Student: The target is a hemerythrin-like domain-containing protein from Rhodocyclales.

Target sequence: MTAMQQAIAIIKDEHQSMGAVLKGLQAHVEAVREGRDKPDFPLFQAMFDYIETIPDRVHHPKEDEYLFRLLRLRSDEANVILDELEGQHDVCATLLSSVRKAMASYRETGELAGFERSLQAYATFLWEHMRKEEELVLPLAEKHLTGEDWEAIHAAFQANRSQAW

Starting binder: MDEEIEGMTPEEAIEAIEEAIEQIEELIEEVEEPFENLFLYKMAVRKFKELEEEFKTAKPEELREILAELRKVRNELKLLRYVLEQ

Predicted complex (target, then binder):
Amino acid sequence: MTAMQQAIAIIKDEHQSMGAVLKGLQAHVEAVREGRDKPDFPLFQAMFDYIETIPDRVHHPKEDEYLFRLLRLRSDEANVILDELEGQHDVCATLLSSVRKAMASYRETGELAGFERSLQAYATFLWEHMRKEEELVLPLAEKHLTGEDWEAIHAAFQANRSQAW
Amino acid sequence: MDEEIEGMTPEEAIEAIEEAIEQIEELIEEVEEPFENLFLYKMAVRKFKELEEEFKTAKPEELREILAELRKVRNELKLLRYVLEQ
């Protein structure tokens, strides 16, 4: 596999992991709403901590510093979508904080619907964010980035696999 | 750290750690095949193996943190089990 193919596979794999977290959280909330399960607040807390740690501290900085920066150096074609996605990276912590607050309110009041809506809005935001990266940014990166660019991107994302967890 | 964990004696923490390890091993058997290539799964298992090694030489004051970290790994694997139920 080329460095490009390897880098893209890592990026998509990290997106799939985030998607699995969102699906699992929503599945658990649905089970609680339907009376099939009791709310597992330690589970919610652990998953919000995962989201805050991995996307915010590992995945997004490498997208900004390598994939997006190098693409801007090679072409202006993606600048509008890159501005949008970088802006979304900047607000992720705020959006997650809103979900944590909705969970805290649910825990205090028993009102599940507000928490479920907040989680759904967050999940929709992240699914659309990842879809735009895969459908809009990656094809332009394939078109414009050099082999040396892809080697640098692959090395940066490969480090995600070896960093302490 | 959970208040339950903070109140544990070293002996209670050891027993809880051994229980968590058994539960994690059972969860791994349930979710490994569909998720063996998923980044989340691979990192959870890597962290689990590191915690098992830390436990072998852990001092009594380290046991409660090891237990807390094992419970986080267990939650990640339980989440993947929820995904399979969909």

Tutor: All structures and effects on binding here are computed predictions, not measurements.

Student: The binder starts without a reliable pose, so its contacts are unknown. Does valine in place of its Ala13 enhance predicted affinity?

Tutor: Yes, and this mutant becomes the running best. Val13, in helix 2, makes no consistent target contact, so the contacts don't explain the gain.

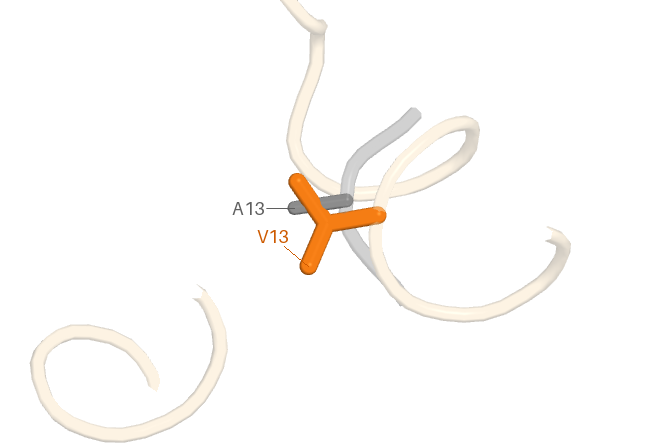
Valine in place of Ala13, with no target residue close enough to draw; close-ups show old side chains gray, new ones orange and target residues blue. Each close-up shows one of several predicted models, with close polar atoms joined by dashes; a bond that most other predictions lack is treated as absent in the text.

Student: In helix 4, Leu79 touches target Val21, Gly24, Leu25, Leu43 and Met47, and Tyr82 hydrogen-bonds to target His28. Does a mutant with alanine in place of Leu79 and glutamine in place of Tyr82 at least match the running best?

Tutor: No, it is predicted to fall far short, with no credible pose. Both mutations remove nonpolar surface, so either could be responsible.

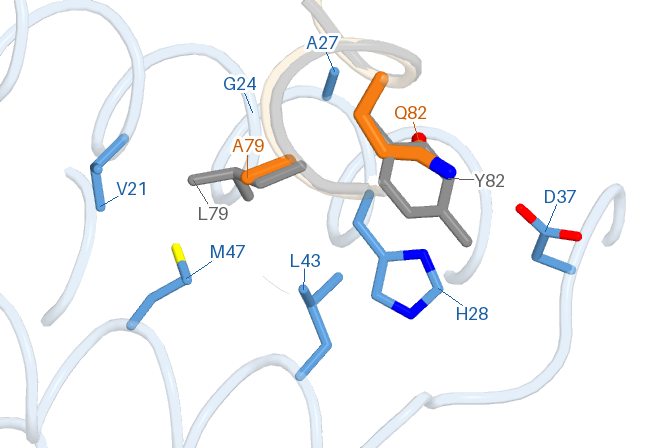
Alanine in place of Leu79 and glutamine in place of Tyr82, near target Val21, His28 and Met47.

Student: On that helix, Lys72 has no stable contact and Glu76 touches target Met47. Would phenylalanine in place of Lys72 and leucine in place of Glu76 leave binding unaffected?

Tutor: No, predicted binding rises greatly, and both are kept. Phe72 meets target Ala46, Tyr50 and Trp165, and Leu76 meets target Met47 and Trp165. Binder Lys47 and Val73 also reach that tryptophan. This hydrophobic patch probably prefers nonpolar partners to charges.

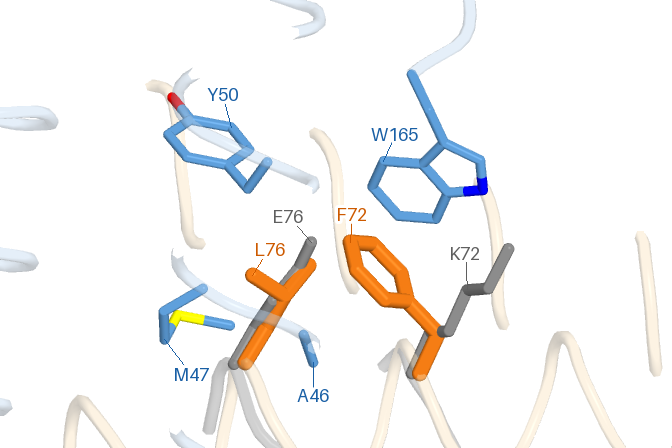
Phenylalanine in place of Lys72 and leucine in place of Glu76, near target Ala46, Met47, Tyr50 and Trp165.

Student: Binder Asn75 rests against target Leu43 and Ala46. Is binding better or worse with arginine in place of Asn75?

Tutor: Far worse, by prediction. Arg75 touches target Pro42 and Leu43, while binder Phe72 loses target Tyr50. The long side chain may disturb neighboring packing.

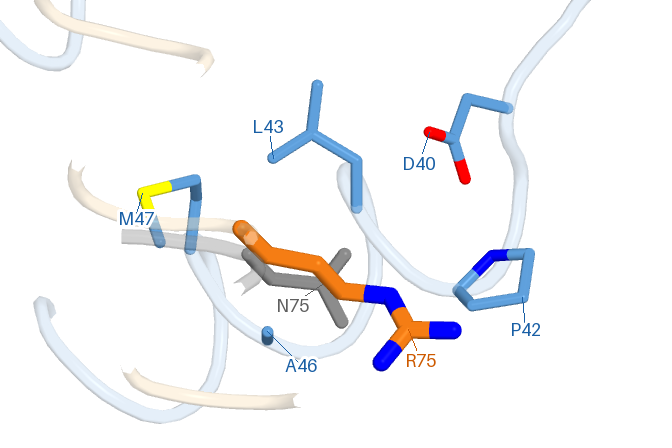
Arginine in place of Asn75, near target Pro42, Leu43 and Ala46.

Student: Loop residue Leu38 touches target Gln16 and Ser17; Phe39, in helix 3, contacts target Asp13, Glu14 and Arg161; Tyr82 hydrogen-bonds to target His28 and Asp37. Do isoleucine in place of Leu38, tyrosine in place of Phe39 and arginine in place of Tyr82 weaken or strengthen binding?

Tutor: They sharply weaken predicted binding, leaving no reliable pose. Losing Tyr82's ring may matter, but no mutation is isolated.

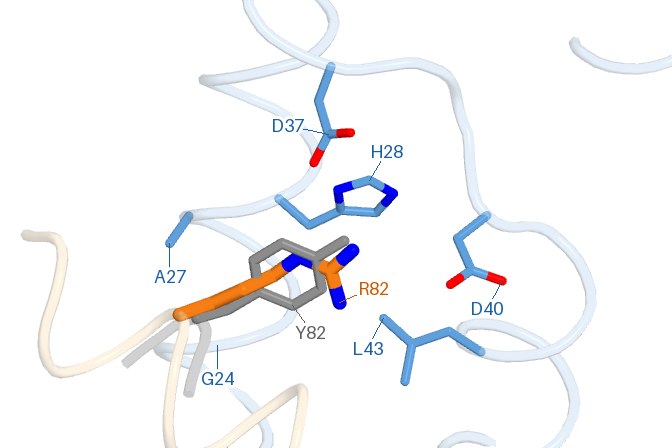
Arginine in place of Tyr82, near target His28, Asp37 and Leu43.

Student: Binder Leu38 and Tyr82 still have those contacts, and Leu79 sits by target Val21 and Met47. Is affinity enhanced by asparagine in place of Leu38 and phenylalanine in place of both Leu79 and Tyr82?

Tutor: No, modelled affinity is greatly diminished, and the pose changes. Asn38 grazes target Asp40 and Leu43, and both new rings meet target Tyr50. Extra bulk and the lost tyrosine hydroxyl may disfavor the original arrangement.

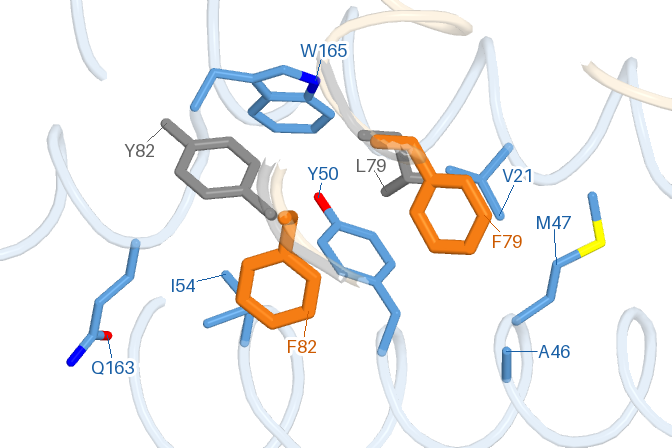
Phenylalanine in place of Leu79 and Tyr82, with the old binder laid onto the new pose, near target Met47, Tyr50 and Ile54.

Student: Phe72 lies against target Ala46, Tyr50 and Trp165. I need something as good as the running best. Does methionine in place of Phe72 clear that bar?

Tutor: No, it is predicted to fall short. Met72 keeps those partners, but a flexible chain probably fits the two aromatic residues less well than a flat ring.

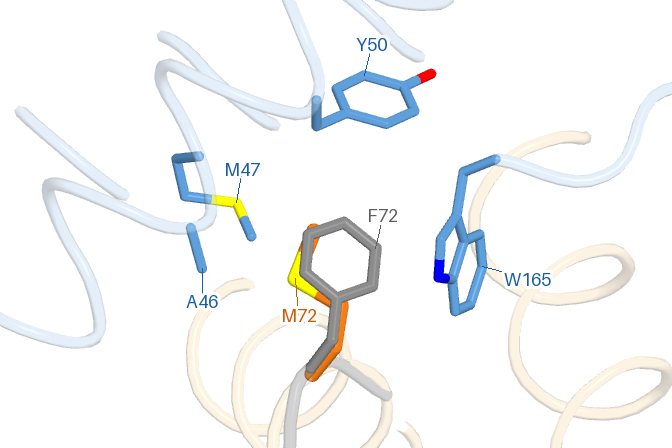
Methionine in place of Phe72, near target Ala46, Tyr50 and Trp165.

Student: Leu40, in helix 3, touches target Ser17 and Tyr50, and Leu79 fills the patch around target Val21. Would phenylalanine in place of Leu40 and alanine in place of Leu79 leave binding unchanged?

Tutor: No, predicted binding drops steeply, and the pose becomes uncertain. Crowding at 40 or a cavity at 79 could explain it.

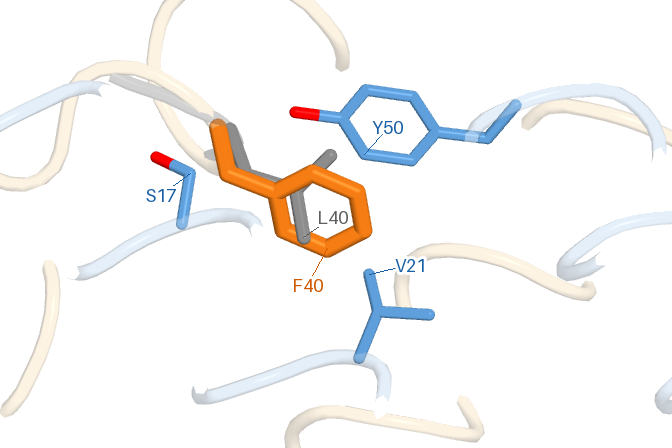
Phenylalanine in place of Leu40, near target Ser17, Val21 and Tyr50.

Student: Val73, in helix 4, touches target Trp165. Tell me whether alanine in place of Val73 binds better or worse.

Tutor: Better in the prediction, so it carries forward. Ala73 keeps that contact, and binder Phe39 gains target Ile54. A smaller side chain may let the helices settle closer to the target.

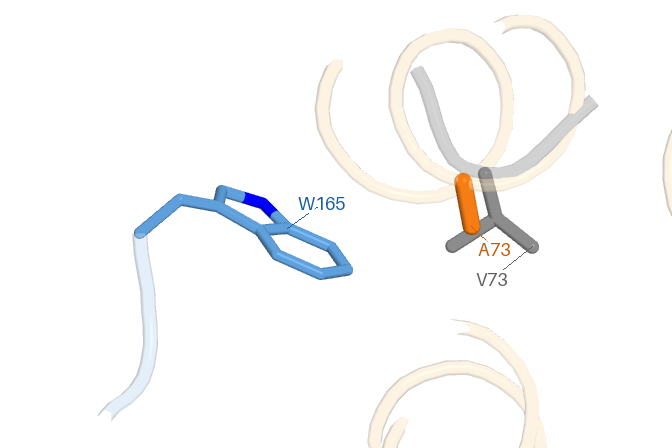
Alanine in place of Val73, beside target Trp165.

Student: Leu40 and Phe72 both touch target Tyr50. Do methionine in place of Leu40 and tyrosine in place of Phe72 weaken or strengthen binding?

Tutor: Neither; predicted binding is about steady, and the running best stays. Met40 retains the backbone hydrogen bond to target Ser17 and touches target Val21 and Tyr50, while Tyr72 keeps the old ring's partners. Similar chemistry seems tolerated.

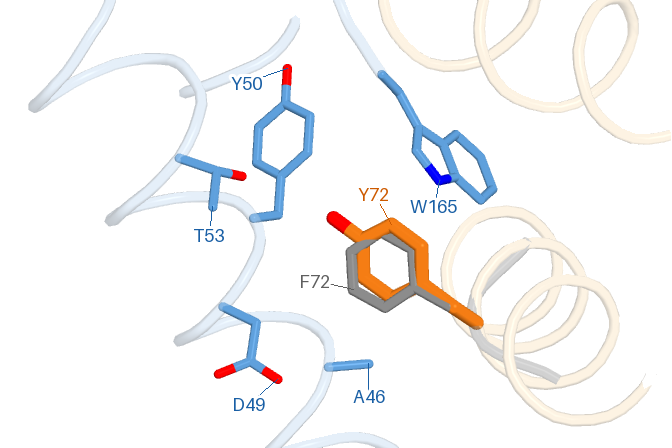
Tyrosine in place of Phe72, near target Ala46, Tyr50 and Trp165.

Student: Leu76 contacts target Met47, Tyr50 and Trp165; Leu79 contacts target Val21, Gly24, Leu25 and Met47. Do tyrosine in place of Leu76 and valine in place of Leu79 enhance affinity?

Tutor: No, computed affinity is comparable, and neither is kept. Both retain those partners, presumably preserving enough nonpolar packing. Binder Leu40 gains target Val21, while binder Phe72 loses target Tyr50.

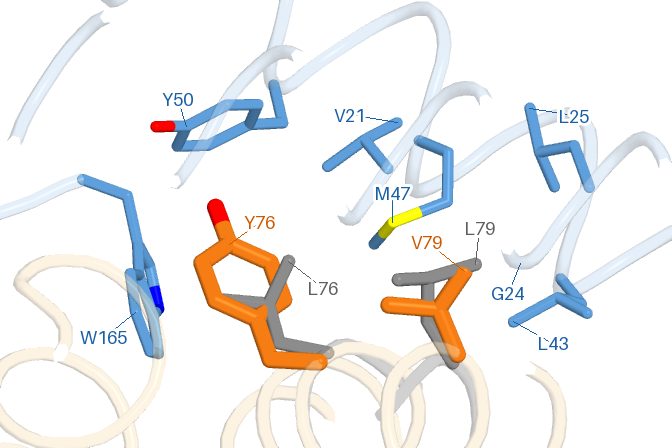
Tyrosine in place of Leu76 and valine in place of Leu79, near target Val21, Met47 and Trp165.

Student: In that same patch around target Val21, does phenylalanine in place of Leu79 alone at least equal the running best?

Tutor: No, it is expected to fall far short. Phe79 additionally reaches target Ala20 and Leu43, but binder Lys78 loses its salt bridge to target Asp40, and binder Tyr82 and Val83 lose target Leu43 and Ala20, respectively. Despite gains elsewhere, the ring probably displaces its neighbors.

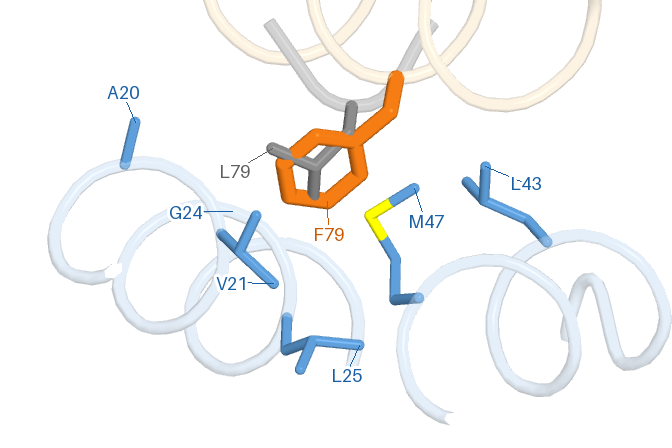
Phenylalanine in place of Leu79, near target Ala20, Val21, Leu43 and Met47.

Student: Ala44, in helix 3, only brushes target Trp165, and Asn75 touches target Leu43 and Ala46. Would leucine in place of Ala44 and tyrosine in place of Asn75 leave binding unaffected?

Tutor: No, predicted binding drops sharply. Leu44 meets target Trp165 and Tyr75 adds target Pro42, but binder Leu76 loses the tryptophan and binder Lys78 its salt bridge. As with arginine, bulk at 75 is the likelier problem.

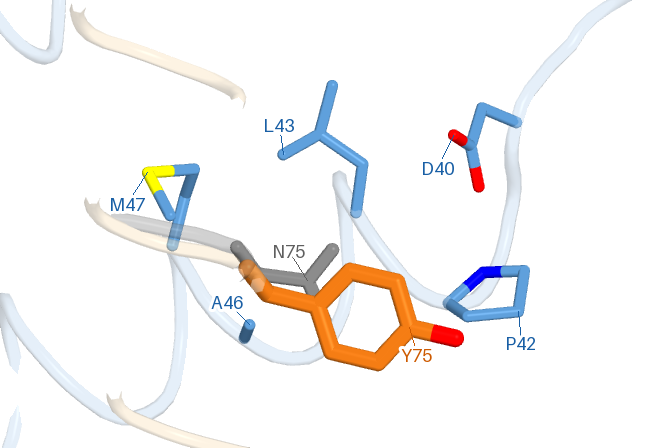
Tyrosine in place of Asn75, near target Asp40, Pro42 and Leu43.

Student: Loop residue Glu36 has no lasting contact, while Ala44 and helix 4's Glu69 skim target Trp165. Is binding better or worse with lysine in place of Glu36, leucine in place of Ala44 and aspartate in place of Glu69?

Tutor: Better, as modelled, and all three are kept. Lys36 stays unengaged. Leu44 lies against target Trp165 and Asp69 hydrogen-bonds to it, although binder Leu76 trades it and target Met47 for target Ala46. Holding the tryptophan may help, but no single mutation can be credited.

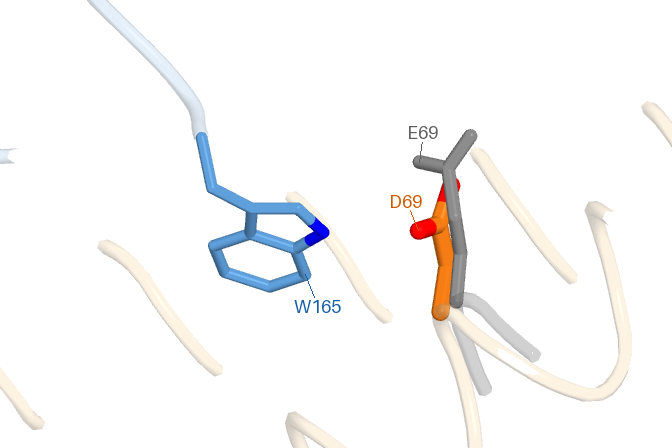
Aspartate in place of Glu69, beside target Trp165.

Student: Leu40 touches target Ser17 and Tyr50, while Asp69 and Ala73 contact target Trp165. Do glutamate in place of Leu40, serine in place of Asp69 and isoleucine in place of Ala73 weaken or strengthen binding?

Tutor: They greatly weaken predicted binding. Ser69 loses the tryptophan, Ile73 hardly reaches it, and Glu40 keeps leucine's partners but brings a charge. A looser grip and a partly buried charge could both contribute.

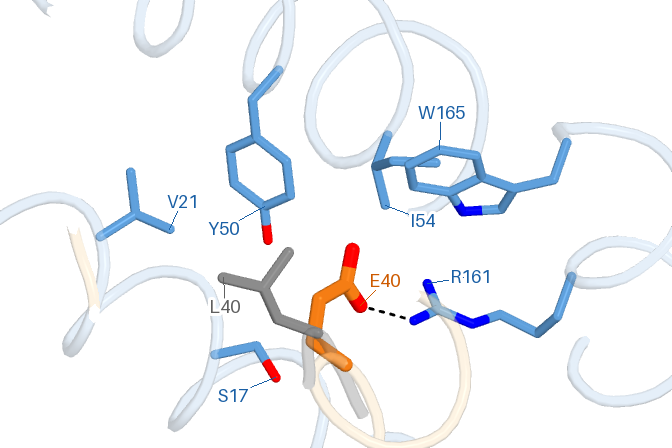
Glutamate in place of Leu40, near target Ser17, Val21 and Tyr50.

Student: Which design is best overall?

Tutor: The one carrying Val13, Lys36, Leu44, Asp69, Phe72, Ala73 and Leu76. It has a confidently modelled interface and is predicted to bind far better than the start.

Final binder: MDEEIEGMTPEEVIEAIEEAIEQIEELIEEVEEPFKNLFLYKMLVRKFKELEEEFKTAKPEELREILADLRFARNLLKLLRYVLEQ

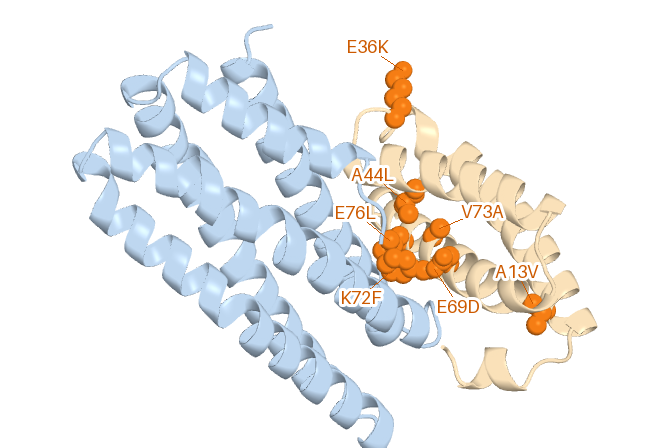
The final complex, target pale blue and binder pale orange, with side chains that differ from the start as orange spheres.

Student: What does this target want from a binder?

Tutor: The predictions favor nonpolar packing from helices 3 and 4. Around target Ala46, Tyr50 and Trp165, that means an aromatic ring at binder position 72, a hydrophobic residue at 76 and a small one at 73, perhaps helped by Leu44 and Asp69.

They also favor a medium aliphatic side chain at 79, and keeping binder Tyr82 by target His28 and Asp37 and binder Leu38, Phe39 and Leu40 near target Asp13 and Ser17, though those four change only in combinations. They disfavor bulk at 75, phenylalanine at 79 and, less certainly, alanine at 79 or a charge or ring at 40.